# Fitting a minibinder to the helices of FolD

The starting design is an 83-residue minibinder that lays its strands and a loop against a helical surface of its target, the bifunctional protein FolD.

Target sequence: MTLILDGKAHAERMLAEVAAGVADRIARGHRPPCLAVVLVGEDPASHVYVRGKVADCARTGIRSVEHRLPAETPQADLEALVRTLNTDPAVDGILVQLPLPAGLDAKRVLHLLDPAKDVDGFHPVNQGLLLEGLPGLRPCTPSACMSLLKAHGIDPKGTRAVVLGRSEIVGKPMALMLLEAHATVTIAHSRTRDLPGLCREADILVAAVGRPGMVEGSWVKPGAVVIDVGINRVEDVALGERIFAADPARLATLKAKGGVLCGDVRYAEAALVAGAITPVPGGVGLLTRAGLMANTLQACR

Starting binder sequence: SKDDYIFKVIIVEKDENGKVKKTVKFLNKKEVLKLLKELIEKDPSVRDKVEEFVRSVWGDDEEGSVLFLLVQVGGKFYVIYPA

Structure prediction before any mutation:
């Protein structure tokens, strides 16, 4: 019987521990941790993400301060704001919501952040600290995935782990964390030859490519742990008929509502083969927000 | 089952010397419900949060998530969730 890695339940446990840490600070007479959130432009998905993060701050007792800038904001003005937040002793964490509008250089802005306030864990200094196995703020999604594995008694030591995706924010740091945990790690991507064959060797398979239903059940080693990081909205019925062939409920939702969320993994197929699997929704997505709260508390210490 | 949950209860308070004290307890259903009732009796303003937590754990909403509870009662912070 396949174990469902319930990301919702784990995120709530993470948030509860953050709330306890915040309560400890307040009881000691310190101010609450403070997260500054920088949102540029009008991307609706970005606004939804920021609202969720602000709500998590409120639930845990972290103070949030929002900086909403017009889409036309010059690069120099955005950088000036970041410099101000870097030196503000009342600000512990800084989140720059991505993506930025066209014309703004996100890497330049992220490199400008004080690494000690980089609660997303994207700054090159923090990535380097991770690479060397030293303390620092770590990317939220892969950190939370590692804590999810630990919470379910899944030890990566000695396993073959395959990470599909090589992004600086998920794939690469996930691979480094699995390596730190003593897995034998392979990073795969769109240029990899024989992706299905490579994935079938994985004891732990992490899908982080942003391609709806790319991983078929036949790519999954019997008994494998499957971590699906992808969150995709599918609106194309023809695509849905292919990737949801074994998932009539999700296909019905697509047809009735004009869209449906799914991961990079064909869940219905993979769940028949996997020993443990994260669902989408209800898996990794909420862990990212909980990880951000944990990093904000860590930055305040 | 939900009736077999063990709850982690974290209590954060200042002691008589002004030092912060953190107490961790693990309570079964009967014990945590007794604690929750006592918290409401001491501070009725937490009733809605406590009842929401109870519904999230033992209610019939299978699509809802089990929540954590954070309340401040009598100068103490209580953080309660299924372990």
């Amino acid at each position: 019987m396949t174990l469902i890695l319930d990301g919702k339940a784990h995120a709530e446990r993470m948030l509860a521990e953050v709330a306890a840490g915040v309560a400890d600070r307040i009881a000691r007479g310190h101010r609450p941790p403070c997260l500054a959130v920088v949102l540029v432009g009008e991307d609706p998905a970005s606004h939804v993400y920021v609202r969720g993060k602000v709500a998590d701050c409120a639930r845990t007792g972290i103070r949030s301060v929002e900086h909403r800038l017009p889409a036309e904001t010059p690069q120099a003005d955005l950088e000036a704001l970041v410099r101000t937040l870097n030196t503000d002793p009342a600000v512990d964490g800084i989140l720059v919501q991505l993506p930025l509008p066209a014309g703004l250089d996100a890497k330049r802005v992220l490199h400008l952040l004080d690494p000690a306030k980089d609660v997303d864990g994207f700054h090159p200094v923090n990535q380097g600290l991770l690479l060397e196995g030293l303390p620092g703020l770590r990317p939220c999604t892969p950190s939370a995935c590692m804590s999810l594995l630990k919470a379910h008694g899944i030890d990566p030591k000695g396993t073959r782990a395959v990470v599909l995706g090589r992004s600086e924010i998920v794939g690469k740091p996930m691979a480094l964390m699995l390596l730190e945990a003593h897995a034998t790690v392979t990073i795969a991507h769109s240029r990899t030859r024989d992706l299905p064959g490579l994935c079938r060797e994985a004891d732990i398979l992490v899908a982080a490519v942003g391609r709806p239903g790319m991983v078929e059940g036949s790519w999954v080693k019997p008994g494998a742990v499957v971590i699906d990081v992808g969150i995709n909205r599918v609106e194309d019925v023809a695509l849905g008929e292919r990737i949801f062939a074994a998932d009539p409920a999700r296909l019905a939702t697509l047809k009735a509502k004009g869209g449906v969320l799914c991961g990079d993994v064909r869940y219905a197929e993979a769940a028949l083969v996997a020993g443990a699997i994260t669902p989408v929704p209800g898996g990794v997505g909420l862990l990212t927000r909980a990880g951000l709260m944990a990093n904000t508390l860590q930055a305040c210490r | 089952s939900k009736d077999d949950y063990i709850f982690k209860v974290i209590i954060v308070e200042k002691d008589e010397n002004g030092k912060v004290k953190k107490t961790v307890k693990f309570l079964n259903k009967k014990e945590v419900l007794k604690l929750l009732k006592e918290l409401i009796e001491k501070d009725p303003s937490v009733r809605d949060k406590v009842e929401e937590f109870v519904r999230s754990v033992w209610g019939d909403d299978e699509e809802g998530s089990v929540l954590f509870l954070l309340v401040q009662v009598g100068g103490k912070f209580y953080v309660i969730y299924p372990a």

The binder's Ile10, Val12, Val20, Phe68, Phe77 and Val79 cover a stretch of the target rich in alanine: Ala16, Ala19, Ala20, Ala23 and Ala27. Alongside, the target's Glu17 forms a salt bridge with binder Lys8 and a hydrogen bond with binder Tyr81.

Every structure and outcome here is a computed prediction rather than a measurement, and real binding may differ. Each trial mutates the best design so far, the incumbent, and is compared with it.

## 1. Position 12

For binding to FolD, is isoleucine in place of the binder's Val12 an upgrade or a downgrade? A predicted upgrade.

Valine, on the first strand, rests against the target's Ala23. Isoleucine keeps that contact and also reaches Ala20 and Asp24. Alanines leave a helix surface low and open, so the extra carbon probably fills spare room. This variant becomes the incumbent.

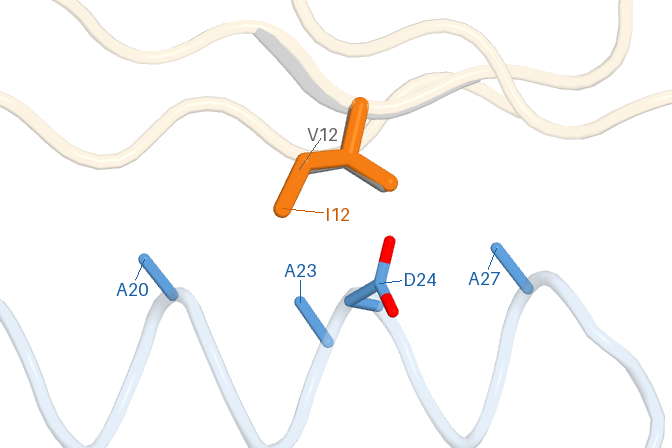
Isoleucine (orange) in place of Val12 (gray), with the target's Ala20, Ala23, Asp24 and Ala27 in blue. Here and below, any dashes link polar atoms that lie close in one sampled model; the text counts only contacts that most of the models share.

## 2. Position 68

Does alanine in place of Phe68 gain affinity? No, predicted affinity falls sharply.

From the binder's loop, phenylalanine nestles against the target's Leu15, Ala16, Ala19 and Arg59, while its backbone hydrogen-bonds to Glu12. With alanine, the binder has no reliable placement on the target. A lone methyl group presumably cannot cover the surface that the ring does. Phe68 stays.

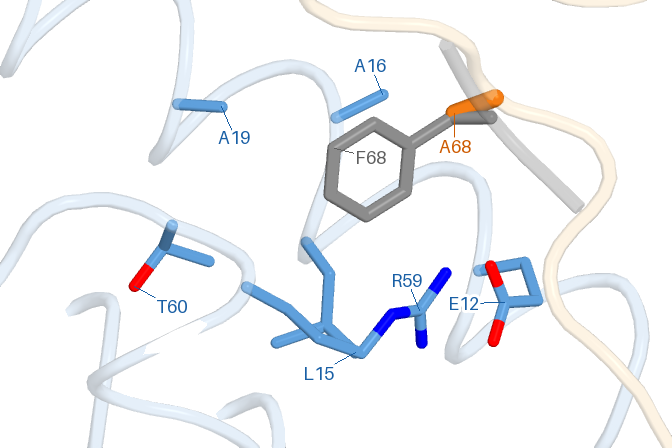
Alanine in place of Phe68, overlaid on the incumbent's pose beside the target's Glu12, Leu15, Ala16, Ala19, Arg59 and Thr60.

## 3. Position 71

In what direction, if any, would leucine in place of Val71 move binding? It is expected to stay about where it is.

Neither side chain at this third-strand position keeps in touch with the target. Nearby, binder Leu67 picks up packing and a backbone hydrogen bond with the target's Glu12, but these bring no evident benefit. The incumbent keeps valine.

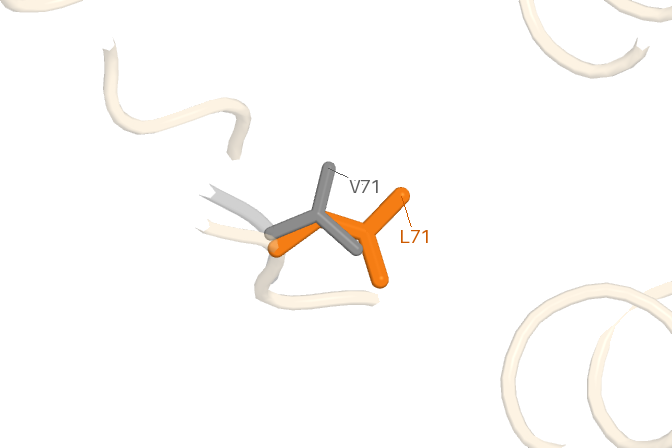
Leucine in place of Val71, with no target residue near enough to show.

## 4. Position 68

Is the variant with proline in place of Phe68 an upgrade or a downgrade for binding? A large downgrade, as modelled.

No convincing complex emerges. Proline's small ring is a poor substitute for the aromatic one lying against the target's Leu15, Ala16, Ala19 and Arg59. Proline also restricts the backbone and lacks an amide hydrogen, which may disturb the loop where it bonds to the target's Glu12. The mutation is dropped.

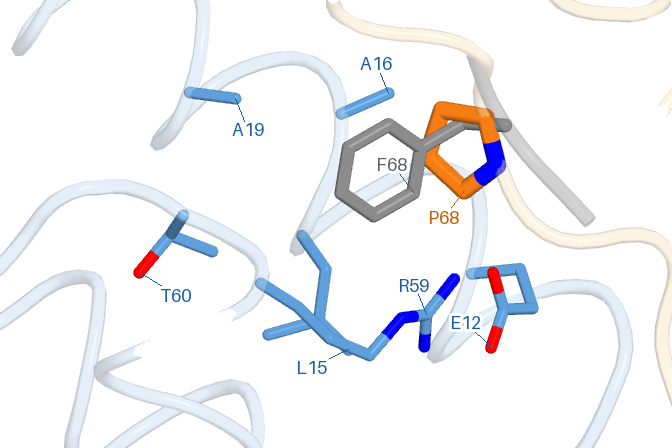
Proline in place of Phe68, overlaid on the incumbent's pose beside the target's Glu12, Leu15, Ala16, Ala19, Arg59 and Thr60.

## 5. Positions 12 and 79

Do tyrosine in place of Ile12 and lysine in place of Val79 together raise affinity? No, computed affinity drops steeply.

In the incumbent, Ile12 meets the target's Ala20, Ala23 and Asp24, and Val79, on the fourth strand, covers Ala16, Ala19 and Ala20. The double mutant cannot be positioned with confidence. Tyrosine may be too bulky, or lysine may bury a charge against nonpolar methyl groups, but their effects cannot be separated. Neither is kept.

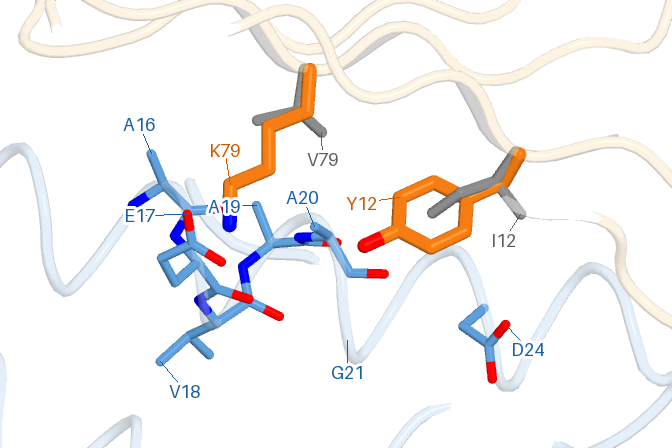
Tyrosine in place of Ile12 and lysine in place of Val79, overlaid on the incumbent's pose near target residues including Ala16, Ala19, Ala20 and Asp24.

## 6. Position 77

Which way, if any, would leucine in place of Phe77 move binding? Far downward, according to the prediction.

This fourth-strand phenylalanine lies against the target's Ala23 and Ile26, and with leucine the binder's placement becomes uncertain. Both residues are hydrophobic, which suggests that the ring's reach and flat face matter as well. Phe77 remains.

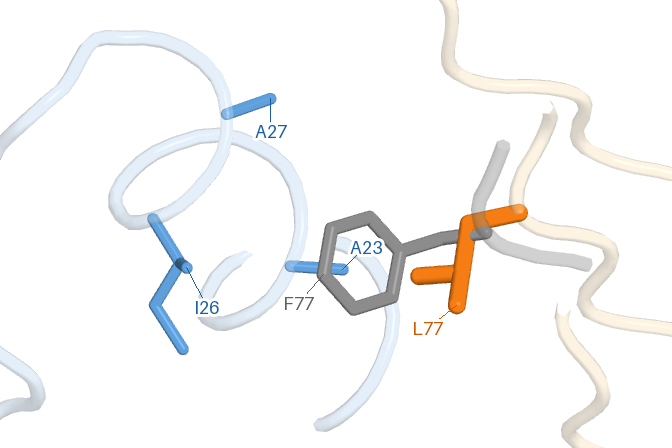
Leucine in place of Phe77, beside the target's Ala23, Ile26 and Ala27.

## 7. Position 66

For binding, is isoleucine in place of Val66 an upgrade or a downgrade? Neither; the prediction is a sideways move.

Both residues only graze the target's Glu12 from the loop. The same swap helps at binder position 12, but here the added carbon apparently finds no surface to cover. The incumbent stands.

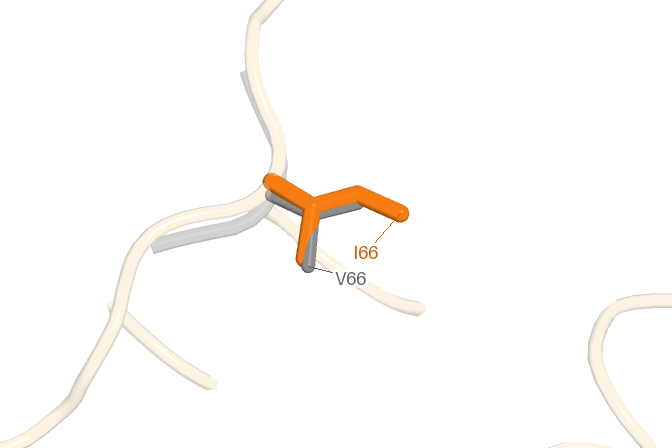
Isoleucine in place of Val66, with no target residue near enough to show.

## 8. Positions 68 and 79

Is affinity gained with histidine in place of Phe68 and tryptophan in place of Val79? No, it is predicted to be much lower.

The original residues share the target's Ala16 and Ala19, and replacing both leaves no trustworthy bound arrangement. Histidine is smaller and more polar than phenylalanine, while tryptophan could crowd a space that fits valine. Either or both could be responsible, and both are discarded.

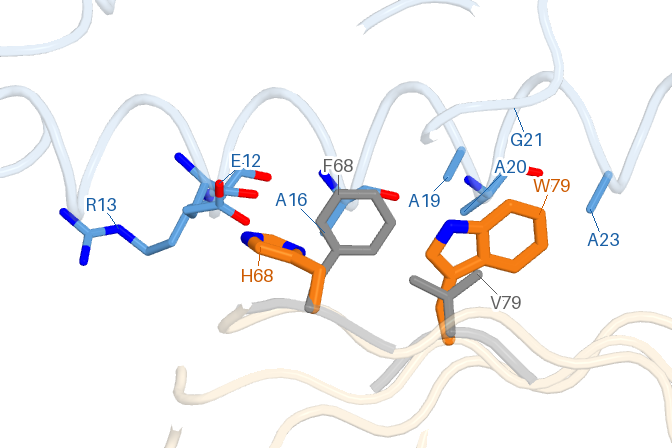
Histidine in place of Phe68 and tryptophan in place of Val79, overlaid on the incumbent's pose near target residues including Glu12, Ala16, Ala19 and Ala20.

## 9. Position 70

In what direction, if any, would asparagine in place of Leu70 shift binding? Upward, in the prediction.

Leucine, on the third strand, only brushes the target's Ala19, Arg59 and Thr60. Asparagine settles against Ala19 and hydrogen-bonds to the backbone of Arg59. Its amide offers that backbone a polar partner, which leucine cannot do, and this plausibly explains the gain. Asn70 joins Ile12 in the new incumbent.

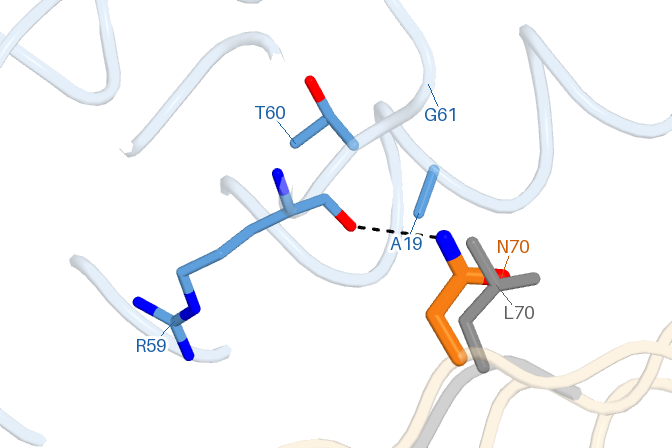
Asparagine in place of Leu70, beside the target's Ala19, Arg59, Thr60 and Gly61.

## 10. Position 65

Is aspartate in place of Ser65 a step up or down for binding? Neither; modelled binding is much the same.

In the incumbent, this loop serine uses its backbone to hydrogen-bond to the target's Lys8. Aspartate makes only glancing contact with the target's Lys8, Glu12 and Arg59. Despite two positive neighbors it forms no salt bridge, perhaps because it remains largely in water. Serine is retained.

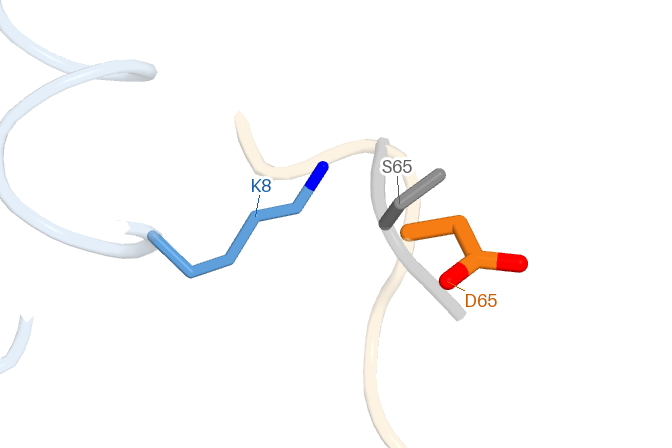
Aspartate in place of Ser65, beside the target's Lys8.

## 11. Position 68

Does threonine in place of Phe68 improve affinity? No, a heavy loss is predicted.

The incumbent's ring presses on the target's Leu15, Ala16 and Arg59, whereas the short, polar threonine yields no dependable complex. Alanine, proline and threonine differ chemically yet fare alike, pointing to the missing large side chain as the common cause. Phe68 is kept.

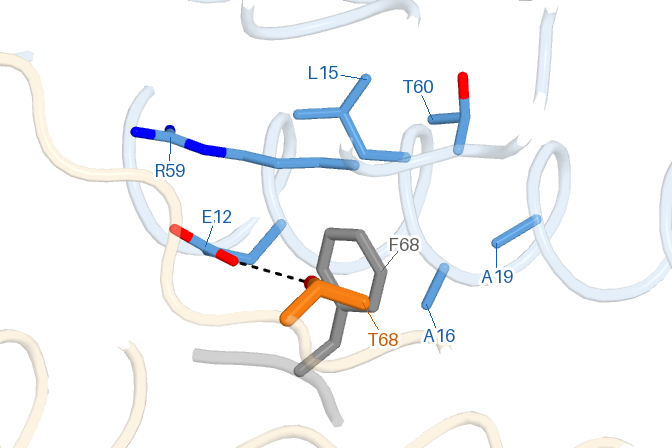
Threonine in place of Phe68, beside the target's Glu12, Leu15, Ala16, Ala19, Arg59 and Thr60.

## 12. Position 67

Where, if anywhere, would tyrosine in place of Leu67 take binding? It is predicted to stay roughly put.

This loop leucine leans on the target's Glu12 and makes a backbone hydrogen bond to it. Tyrosine merely skims Glu12 and Arg59. Gaining the Leu67 contacts in trial 3 makes little difference, and so does losing them here, so they probably contribute little. Leucine stays.

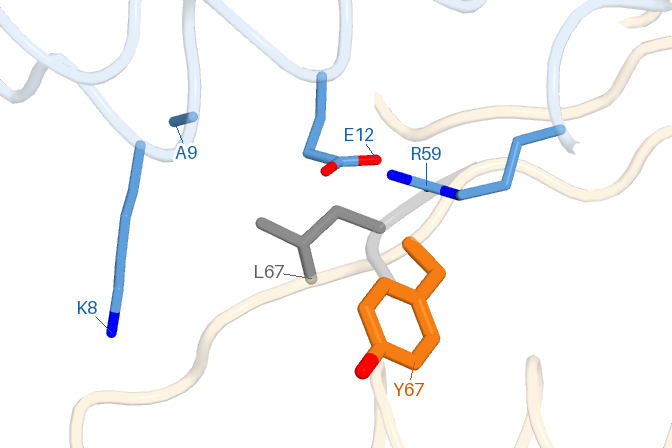
Tyrosine in place of Leu67, beside the target's Lys8, Ala9, Glu12 and Arg59.

## 13. Positions 14 and 66

Are arginine in place of Lys14 and proline in place of Val66 together an upgrade or a downgrade? An upgrade in computed binding.

On the first strand, lysine scarcely reaches the target's Ala27, while arginine hydrogen-bonds to its backbone. Ala27 lies near a helix end, where carbonyl groups are often free to accept such bonds. Proline, like valine, only grazes the target's Glu12, though it might stiffen the loop. Neither mutation is tried alone, so the credit belongs to the pair, and both enter the incumbent.

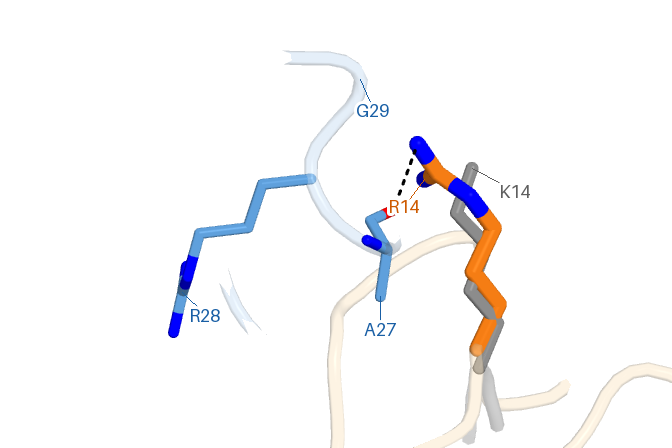
Arginine in place of Lys14, beside the target's Ala27, Arg28 and Gly29.

## 14. Positions 65 and 77

Do arginine in place of Ser65 and leucine in place of Phe77 add affinity? No, they are expected to reduce it greatly.

Phe77 now spans the target's Ala23, Ile26 and Ala27, but leucine holds only Ala23. At binder position 65, packing against the target's Lys8 gives way to a backbone hydrogen bond. The backbone bond to the target's Glu12 also passes from binder Phe68 to Leu67, which gains packing there. Leu77 is the likelier cause, given its effect alone in trial 6, though Arg65 may contribute. Neither is adopted.

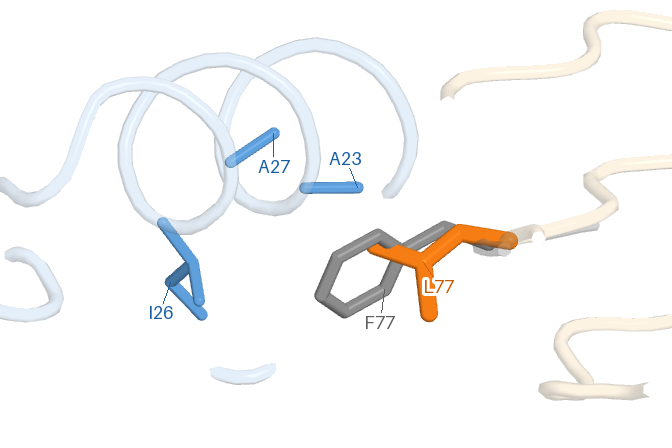
Leucine in place of Phe77, beside the target's Ala23, Ile26 and Ala27.

## What FolD asks of a binder

The best design carries Ile12, Arg14, Pro66 and Asn70. It is predicted to bind far better than the starting design, with a confidently modelled interface.

Final binder sequence: SKDDYIFKVIIIERDENGKVKKTVKFLNKKEVLKLLKELIEKDPSVRDKVEEFVRSVWGDDEEGSPLFLNVQVGGKFYVIYPA

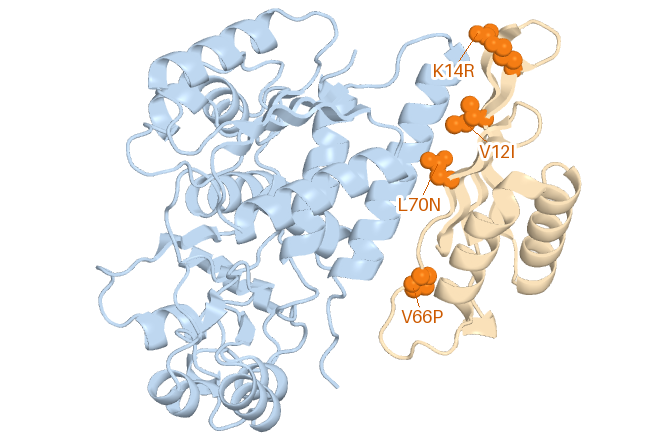
The whole final complex, with the target in pale blue, the binder in pale orange and side chains that differ from the start as orange spheres.

The predictions favor close hydrophobic cover over the target's alanine-rich helix. On the binder, that means phenylalanine at 68 and 77, with compact branched residues at 10, 12, 20 and 79. At 12, isoleucine is preferred to valine.

Around that core, they favor polar side chains that reach the target's backbone: asparagine at 70, and arginine at 14 when accompanied by proline at 66. The binder's Lys8 and Tyr81 still engage the target's Glu17, although no trial tests them.

The single swaps tried at binder positions 65, 66, 67 and 71 make little predicted difference. What the predictions warn against is shrinking either phenylalanine and, less certainly because those mutations come in pairs, putting a bulky ring at 12 or 79 or a charge at 79.